Nanobody mutations against a reelin domain-containing protein

The target, a reelin domain-containing protein from Astacidea: MDWVAVWVAGVWAAVVMVGDGEAFSSVSVAVVCDSMQPGHLSLGAQTDPSPYHIHITSKDDYYYVTVFGEKNREFKGFMLQARDSKGQRVGRFIKVQKPGRITDCSSHDGGAVQHKNSDPKTQVTASWVPEDFKGQVQFRATVVESYTTYWVNLLSQPLTV

The starting nanobody: QVQLVESGGGLVQAGGSLRLSCAASGIVSRLGQRGWYRQAPGKERELVAGIILGNGETYYADSVKGRFTISRDNAKNTVYLQMNSLKPEDTAVYYCAALDKDNFFLGYWGQGTQVTVSS

Here is the predicted structure of the unmutated complex.
Amino acid sequence: MDWVAVWVAGVWAAVVMVGDGEAFSSVSVAVVCDSMQPGHLSLGAQTDPSPYHIHITSKDDYYYVTVFGEKNREFKGFMLQARDSKGQRVGRFIKVQKPGRITDCSSHDGGAVQHKNSDPKTQVTASWVPEDFKGQVQFRATVVESYTTYWVNLLSQPLTV
Amino acid sequence: QVQLVESGGGLVQAGGSLRLSCAASGIVSRLGQRGWYRQAPGKERELVAGIILGNGETYYADSVKGRFTISRDNAKNTVYLQMNSLKPEDTAVYYCAALDKDNFFLGYWGQGTQVTVSS
């Protein structure tokens, strides 16, 4: 049947969960959505300051969230989520520019945005709505520059909705 | 989906050699990177060697440079790890790994093969 390896504090393991009765070697959507870690996590994220940032603008109850590189620095992949002060995903992404796509994180429709493909990009903007959530939100991103070079835990300024 | 199967592990004396193989099956045309990782008891899983399938570029952990060589046979969808001048600290479970060429969050792991280097 299936097995699951999850990323937990101090221990990282790849998880494969499959409902078709054969063992898989891939990490489940739930684990990736929680960790926001790219594959091959044993390479480690960059620890120097990120050249990538998150910018927010708003109109009415719609928020436009942009992931971009300094001086149009290119990136090949990303994942973007909105999380509350307890780290839980909140709100819903409703639209994204190419080359992004909206990803449903298990039980959270519109819970994330990620790259659609690995073509170089300089920015991607997504639209987000808080729905019924009230409180502080911070957008969080992982940005992948190359197979061996990525930054995690990029945070926007806090936002109160 | 992709499956990865390692083979070639075993017990070897220090100074000896082993060659690991990792066969891939399934939708293998989607893969952009293949690699080898290892995990010794009580330690975190670490990169050993990797190869970028699009351009053939290879990279290695400092601890294995000059001793280990990653290579591939595209016709067999197989990557190899030639391990020479083995040391007791190379004792670990060795995992092959692969990453989707477009989705950097879609990684694959094999089940692992034990390598034990005795002194």

The site spans a helical stretch around target Ser25, strands bearing Lys76, Met79, His115 and Val144, and loops bearing His40, Ser118 and Tyr147. The nanobody meets it mainly through its CDR3 loop. Numbering is sequential along each chain, and mutations are always in the nanobody. Structures and outcomes alike are computed, not measured, with each effect judged from a predicted interface.

1. Problem: What happens with tyrosines in place of CDR3 residues Leu99 and Asp100?

Solution: The predicted effect is negative. Tyr99 hydrogen-bonds to the backbone of target Gly39 but trades Tyr147 for Leu41, while position 100 still only grazes Tyr147. The nanobody shifts, gaining hydrogen bonds to target His40 and losing others to Gln114, His115 and Val27. Added bulk may displace the loop.

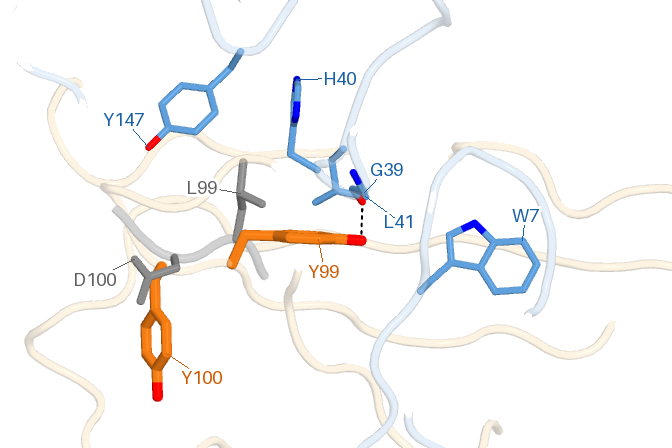
Tyr99 and Tyr100 near target Gly39, His40 and Tyr147, with old side chains gray, new ones orange and target residues blue. Throughout, dashed lines are the polar contacts of just the one model drawn; the text follows the consensus of the predictions, so the two can differ.

2. Problem: How does CDR3 fare with phenylalanine in place of Leu99, tyrosine of Asp102, serine of Phe105 and histidine of Tyr108?

Solution: This variant scores far below the working design and has no reliable pose. Phe105 ordinarily lies against target Val32, Pro38, Phe78 and Met79, a hydrophobic patch that small, polar serine would cover poorly. Any of the mutations could contribute, however.

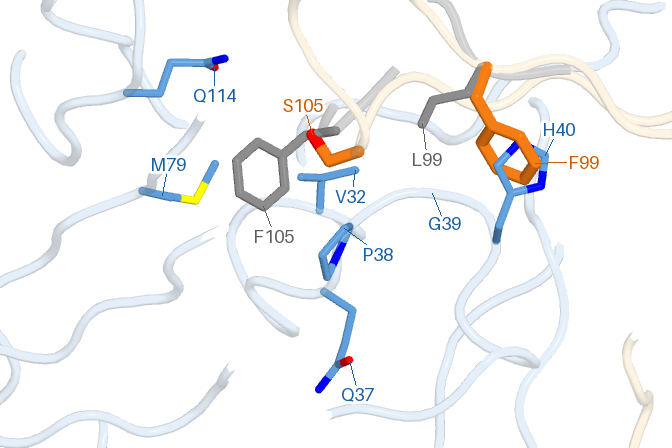
Ser105 and Phe99 laid onto the earlier pose, near target Val32, His40 and Met79.

3. Problem: What about glutamine in place of Lys101 and tryptophan in place of Phe104?

Solution: The variant underperforms badly in silico. Trp104 stops packing against target Gly77 and His115 and reaches His40 and Ser146 instead. The pose moves, and binder residues 101 and 102 each lose a hydrogen bond to target Ser118. The larger ring may not fit.

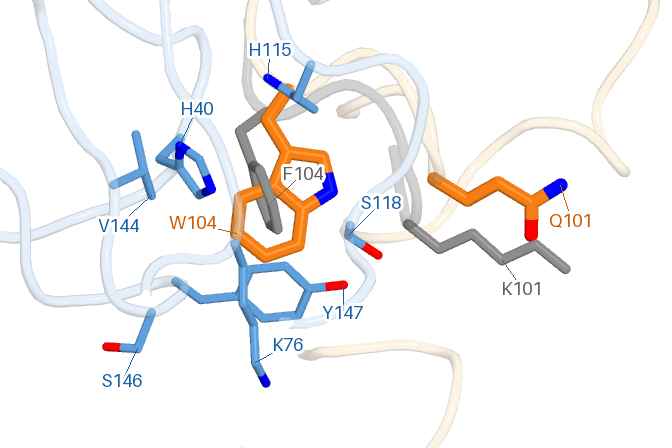
Trp104 and Gln101 with target His40, His115, Ser118 and Tyr147.

4. Problem: How do isoleucine in place of Leu99 and glutamate in place of Asp100 compare?

Solution: They score below the working design. Ile99 keeps target Gly39 and His40 but exchanges Tyr147 for Leu41, and Glu100 finds no lasting partner. These small contact changes leave the cause uncertain.

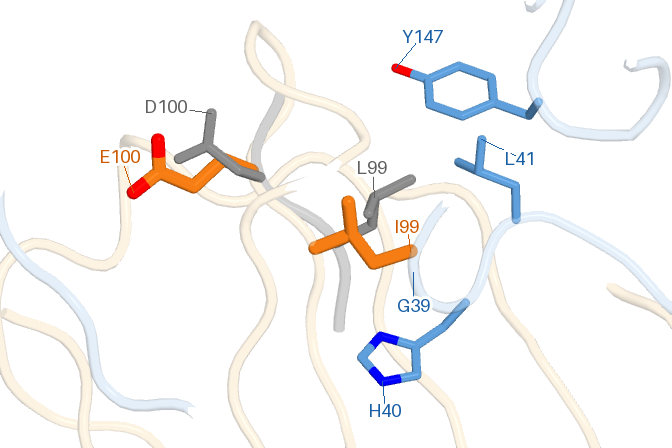
Ile99 and Glu100 with target His40, Leu41 and Tyr147.

5. Problem: What follows from alanine in place of Leu99 and glutamate in place of Asp102?

Solution: The predicted effect is neutral. Ala99 touches only target His40, and binder Gly107 loses its bond to target Val27. Glu102 leaves target Asn117 but preserves the hydrogen bonds to His115 and Ser118. A large side chain at 99 seems dispensable here.

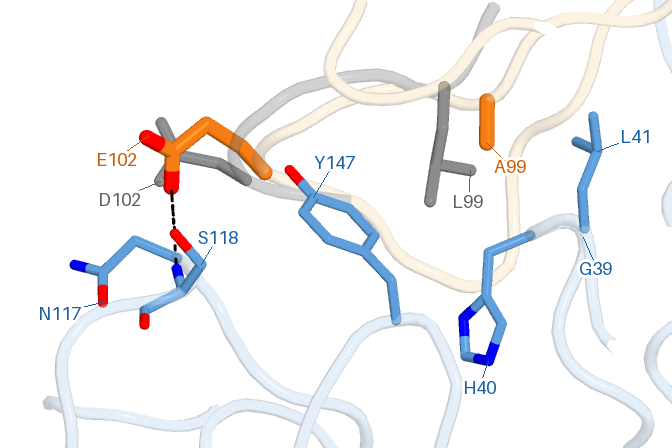
Glu102 and Ala99 with target His40, Asn117 and Ser118.

6. Problem: What happens with alanine in place of Gln33 in CDR1, arginine of Lys101, glutamate of Asp102 and leucine of Phe104?

Solution: The combination underperforms in silico. Ala33 contacts target Leu41 rather than Tyr147, Glu102 leaves Asn117, and Leu104 no longer reaches Gly77. Hydrogen bonds at 101, 102 and 104 persist, so thinner packing may be responsible.

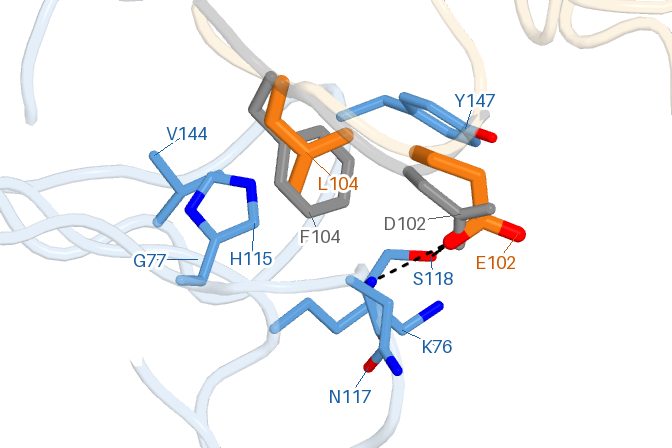
Leu104 and Glu102 with target Gly77, His115, Asn117 and Ser118.

7. Problem: What about phenylalanine in place of Ile52 in CDR2 and valine in place of Leu99?

Solution: The predicted effect is negative. Phe52 adds target Thr148 to its Tyr147 contact, while the shorter Val99 loses Tyr147. The nanobody repositions, separating its Tyr59, Lys101 and Asp102 from target Thr148, Ser118 and Asn117 respectively.

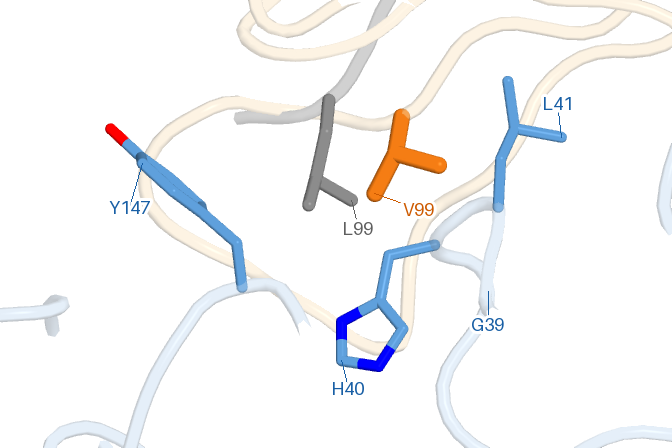
Val99 with target Gly39, His40, Leu41 and Tyr147.

8. Problem: How does the design respond to alanine in place of Phe104 and asparagine in place of Tyr108?

Solution: It scores far below the working design, with no dependable pose. Phe104 sits among target Lys76, His115, Val144 and Tyr147, and Tyr108 rests on target Ser25 and Ser26. Alanine probably leaves the pocket at 104 underfilled, though the mutations are not tested separately.

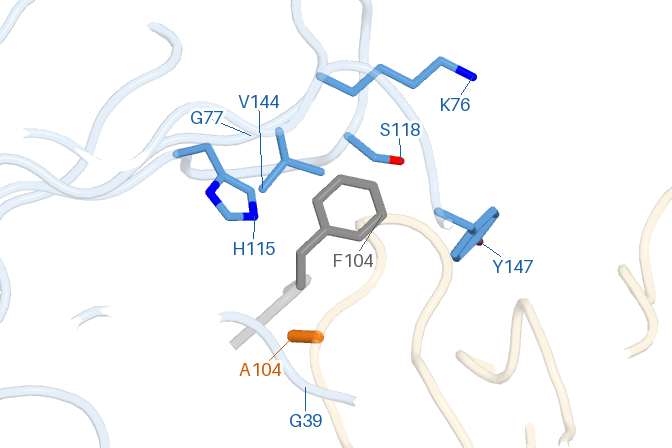
Ala104 laid onto the earlier pose, among target Lys76, His115, Val144 and Tyr147.

9. Problem: What comes of phenylalanine in place of Tyr59 in CDR2 and asparagine in place of Asp102?

Solution: The variant scores level with the working design. Phe59 still rests on target Thr148, and Asn102 reproduces aspartate's contacts with target His115, Asn117 and Ser118. Neither the hydroxyl nor the negative charge appears necessary.

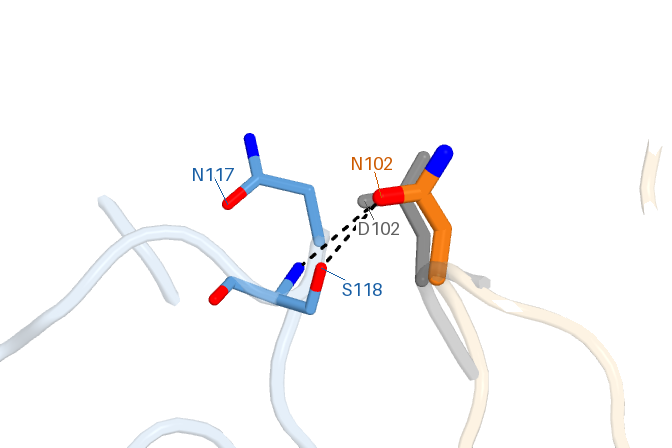
Asn102 beside target Asn117 and Ser118.

10. Problem: What do arginine in place of Lys101 and glutamate in place of Asp102 do alone?

Solution: The predicted effect is positive, and this becomes the working design. The backbone of binder residue 101 now bonds to target Tyr147 instead of Ser118, while Glu102 retains all of aspartate's contacts. That hardly explains the gain, but it implicates Ala33, Leu104 or both in variant 6's decline.

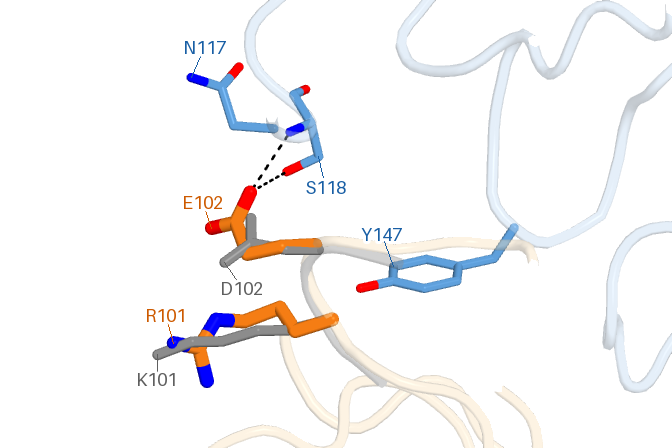
Glu102 and Arg101 with target Asn117, Ser118 and Tyr147.

11. Problem: What happens with glutamines in place of Leu99, Asn103 and Phe104, and threonine in place of Gly107?

Solution: This variant falls far below the working design in silico, and its placement is uncertain. Asn103 and Gly107 previously bond to target Gln114 and Val27. Polar glutamine is probably a poor substitute for the hydrophobic packing at 99 and 104, although no mutation is isolated.

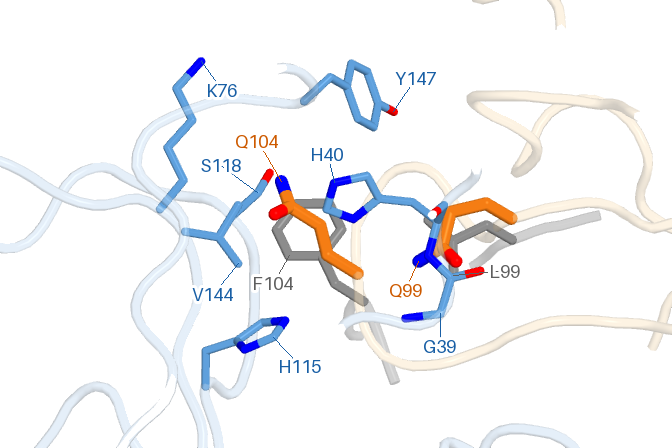
Gln104 and Gln99 with target His40, His115, Val144 and Tyr147.

12. Problem: What about valine in place of Leu99, with lysine back in place of Arg101?

Solution: The pair scores below the working design. Val99 trades target Tyr147 for Leu41, and the backbone bond from 101 returns from Tyr147 to Ser118. Reduced contact with Tyr147 may matter, though Ala99 loses it without penalty in variant 5.

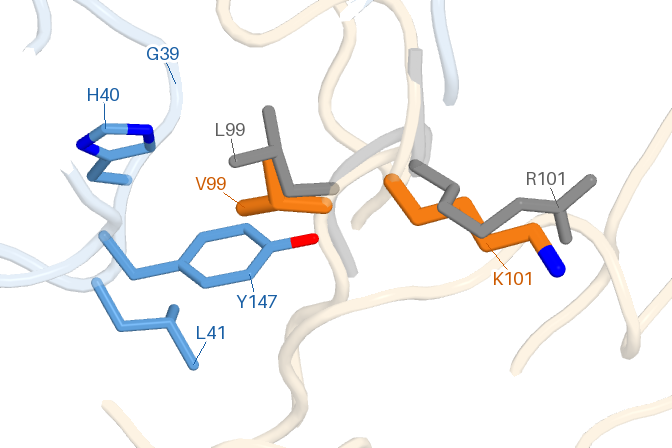
Val99 and Lys101 with target His40, Leu41 and Tyr147.

13. Problem: How does the design fare with isoleucines in place of Leu31 in CDR1 and Leu99, leucine of Phe104 and alanine of Gly107?

Solution: It outperforms the working design in silico and replaces it. In a shifted pose, Ala107 packs against target His40, and its backbone bonds to Ser25 and Ser28 instead of Val27. Leu104 keeps most of the pocket contacts and swaps a backbone bond from target Gly39 to His40. Ile99 holds target His40 and Tyr147, while Ile31 makes no lasting contact. Binder Phe105 gains target His40 and Gln114, and Glu102 rearranges its hydrogen bonds. Since Ile99 and Leu104 each appear in earlier losing variants, the benefit may depend on the combination.

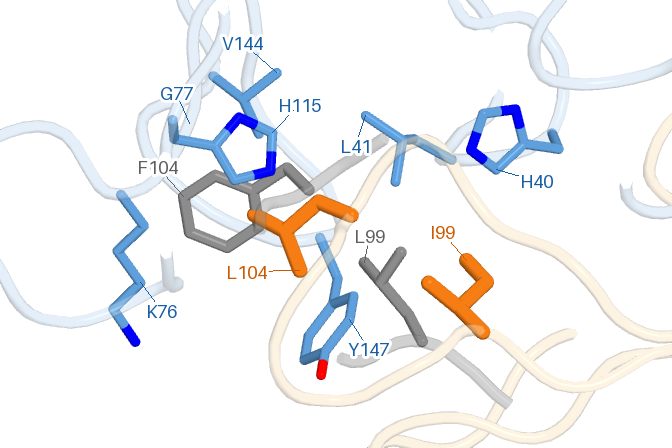
Leu104 and Ile99 with target His40, Lys76, His115 and Tyr147.

14. Problem: What follows from alanine in place of Gln33 and glutamine in place of Ala107?

Solution: The predicted effect is negligible. Ala33 still touches target Tyr147. Gln107 packs against target Gly39, giving up Ser25, Ser28 and His40. As the pose shifts, binder Glu102 regains its bond to target His115 and Ile99 regains Gly39, perhaps offsetting the losses.

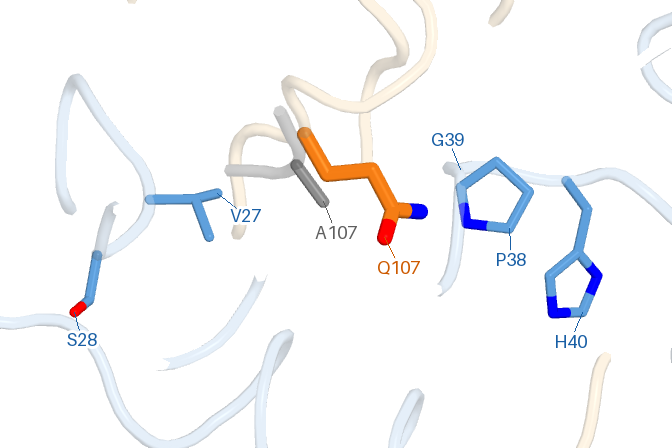
Gln107 with target Ser28, Gly39 and His40.

15. Problem: What if alanine in place of Gln33 and glutamine of Ala107 come with aspartate in place of Ser29 and tyrosine of Arg34?

Solution: The variant scores about even with the working design. In CDR1, Asp29 has no steady partner and Tyr34 only brushes target Leu41. Ala33 and Gln107 behave as in variant 14, suggesting that the added mutations matter little.

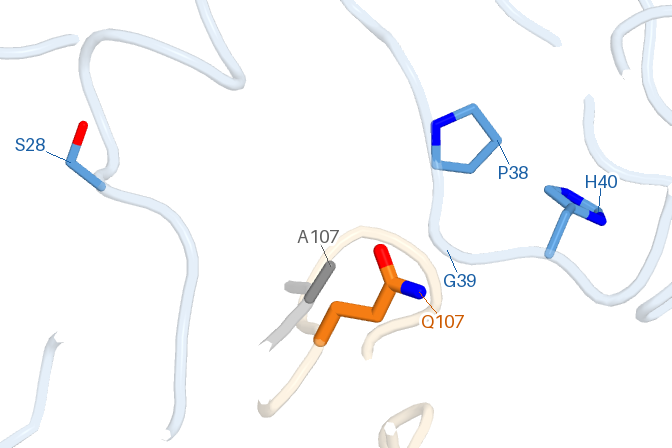
Gln107 near target Ser28, Pro38, Gly39 and His40.

The best design is variant 13, carrying Ile31, Ile99, Arg101, Glu102, Leu104 and Ala107. It outperforms the start in silico, with a confidently predicted interface: QVQLVESGGGLVQAGGSLRLSCAASGIVSRIGQRGWYRQAPGKERELVAGIILGNGETYYADSVKGRFTISRDNAKNTVYLQMNSLKPEDTAVYYCAAIDRENLFLAYWGQGTQVTVSS

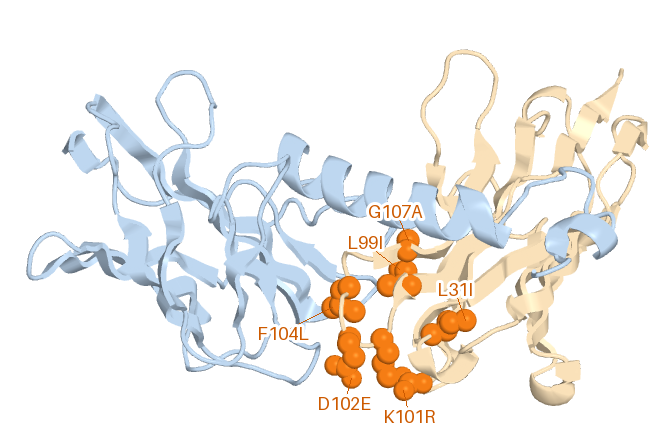
The final complex, target pale blue and nanobody pale orange, with mutated side chains as orange spheres.

The predictions favor an interface carried by CDR3. Binder position 104 suits leucine or phenylalanine against target Lys76, His115, Val144 and Tyr147, while Phe105 covers target Val32, Pro38, Phe78 and Met79. Position 99 suits an aliphatic side chain beside target His40, with leucine or isoleucine preferred according to context.

At the polar edge, they favor binder Arg101 paired with Glu102 near target Ser118, although Glu102 lies close to the like charge of target Asp119. Binder Asn103 bonds to target Gln114. Alanine at 107 allows backbone bonds to the target helix, and glutamine is tolerated there.

The choices to avoid, each seen only alongside other mutations, are tryptophan, alanine or glutamine at 104, serine at 105, and aromatics, valine or glutamine at 99.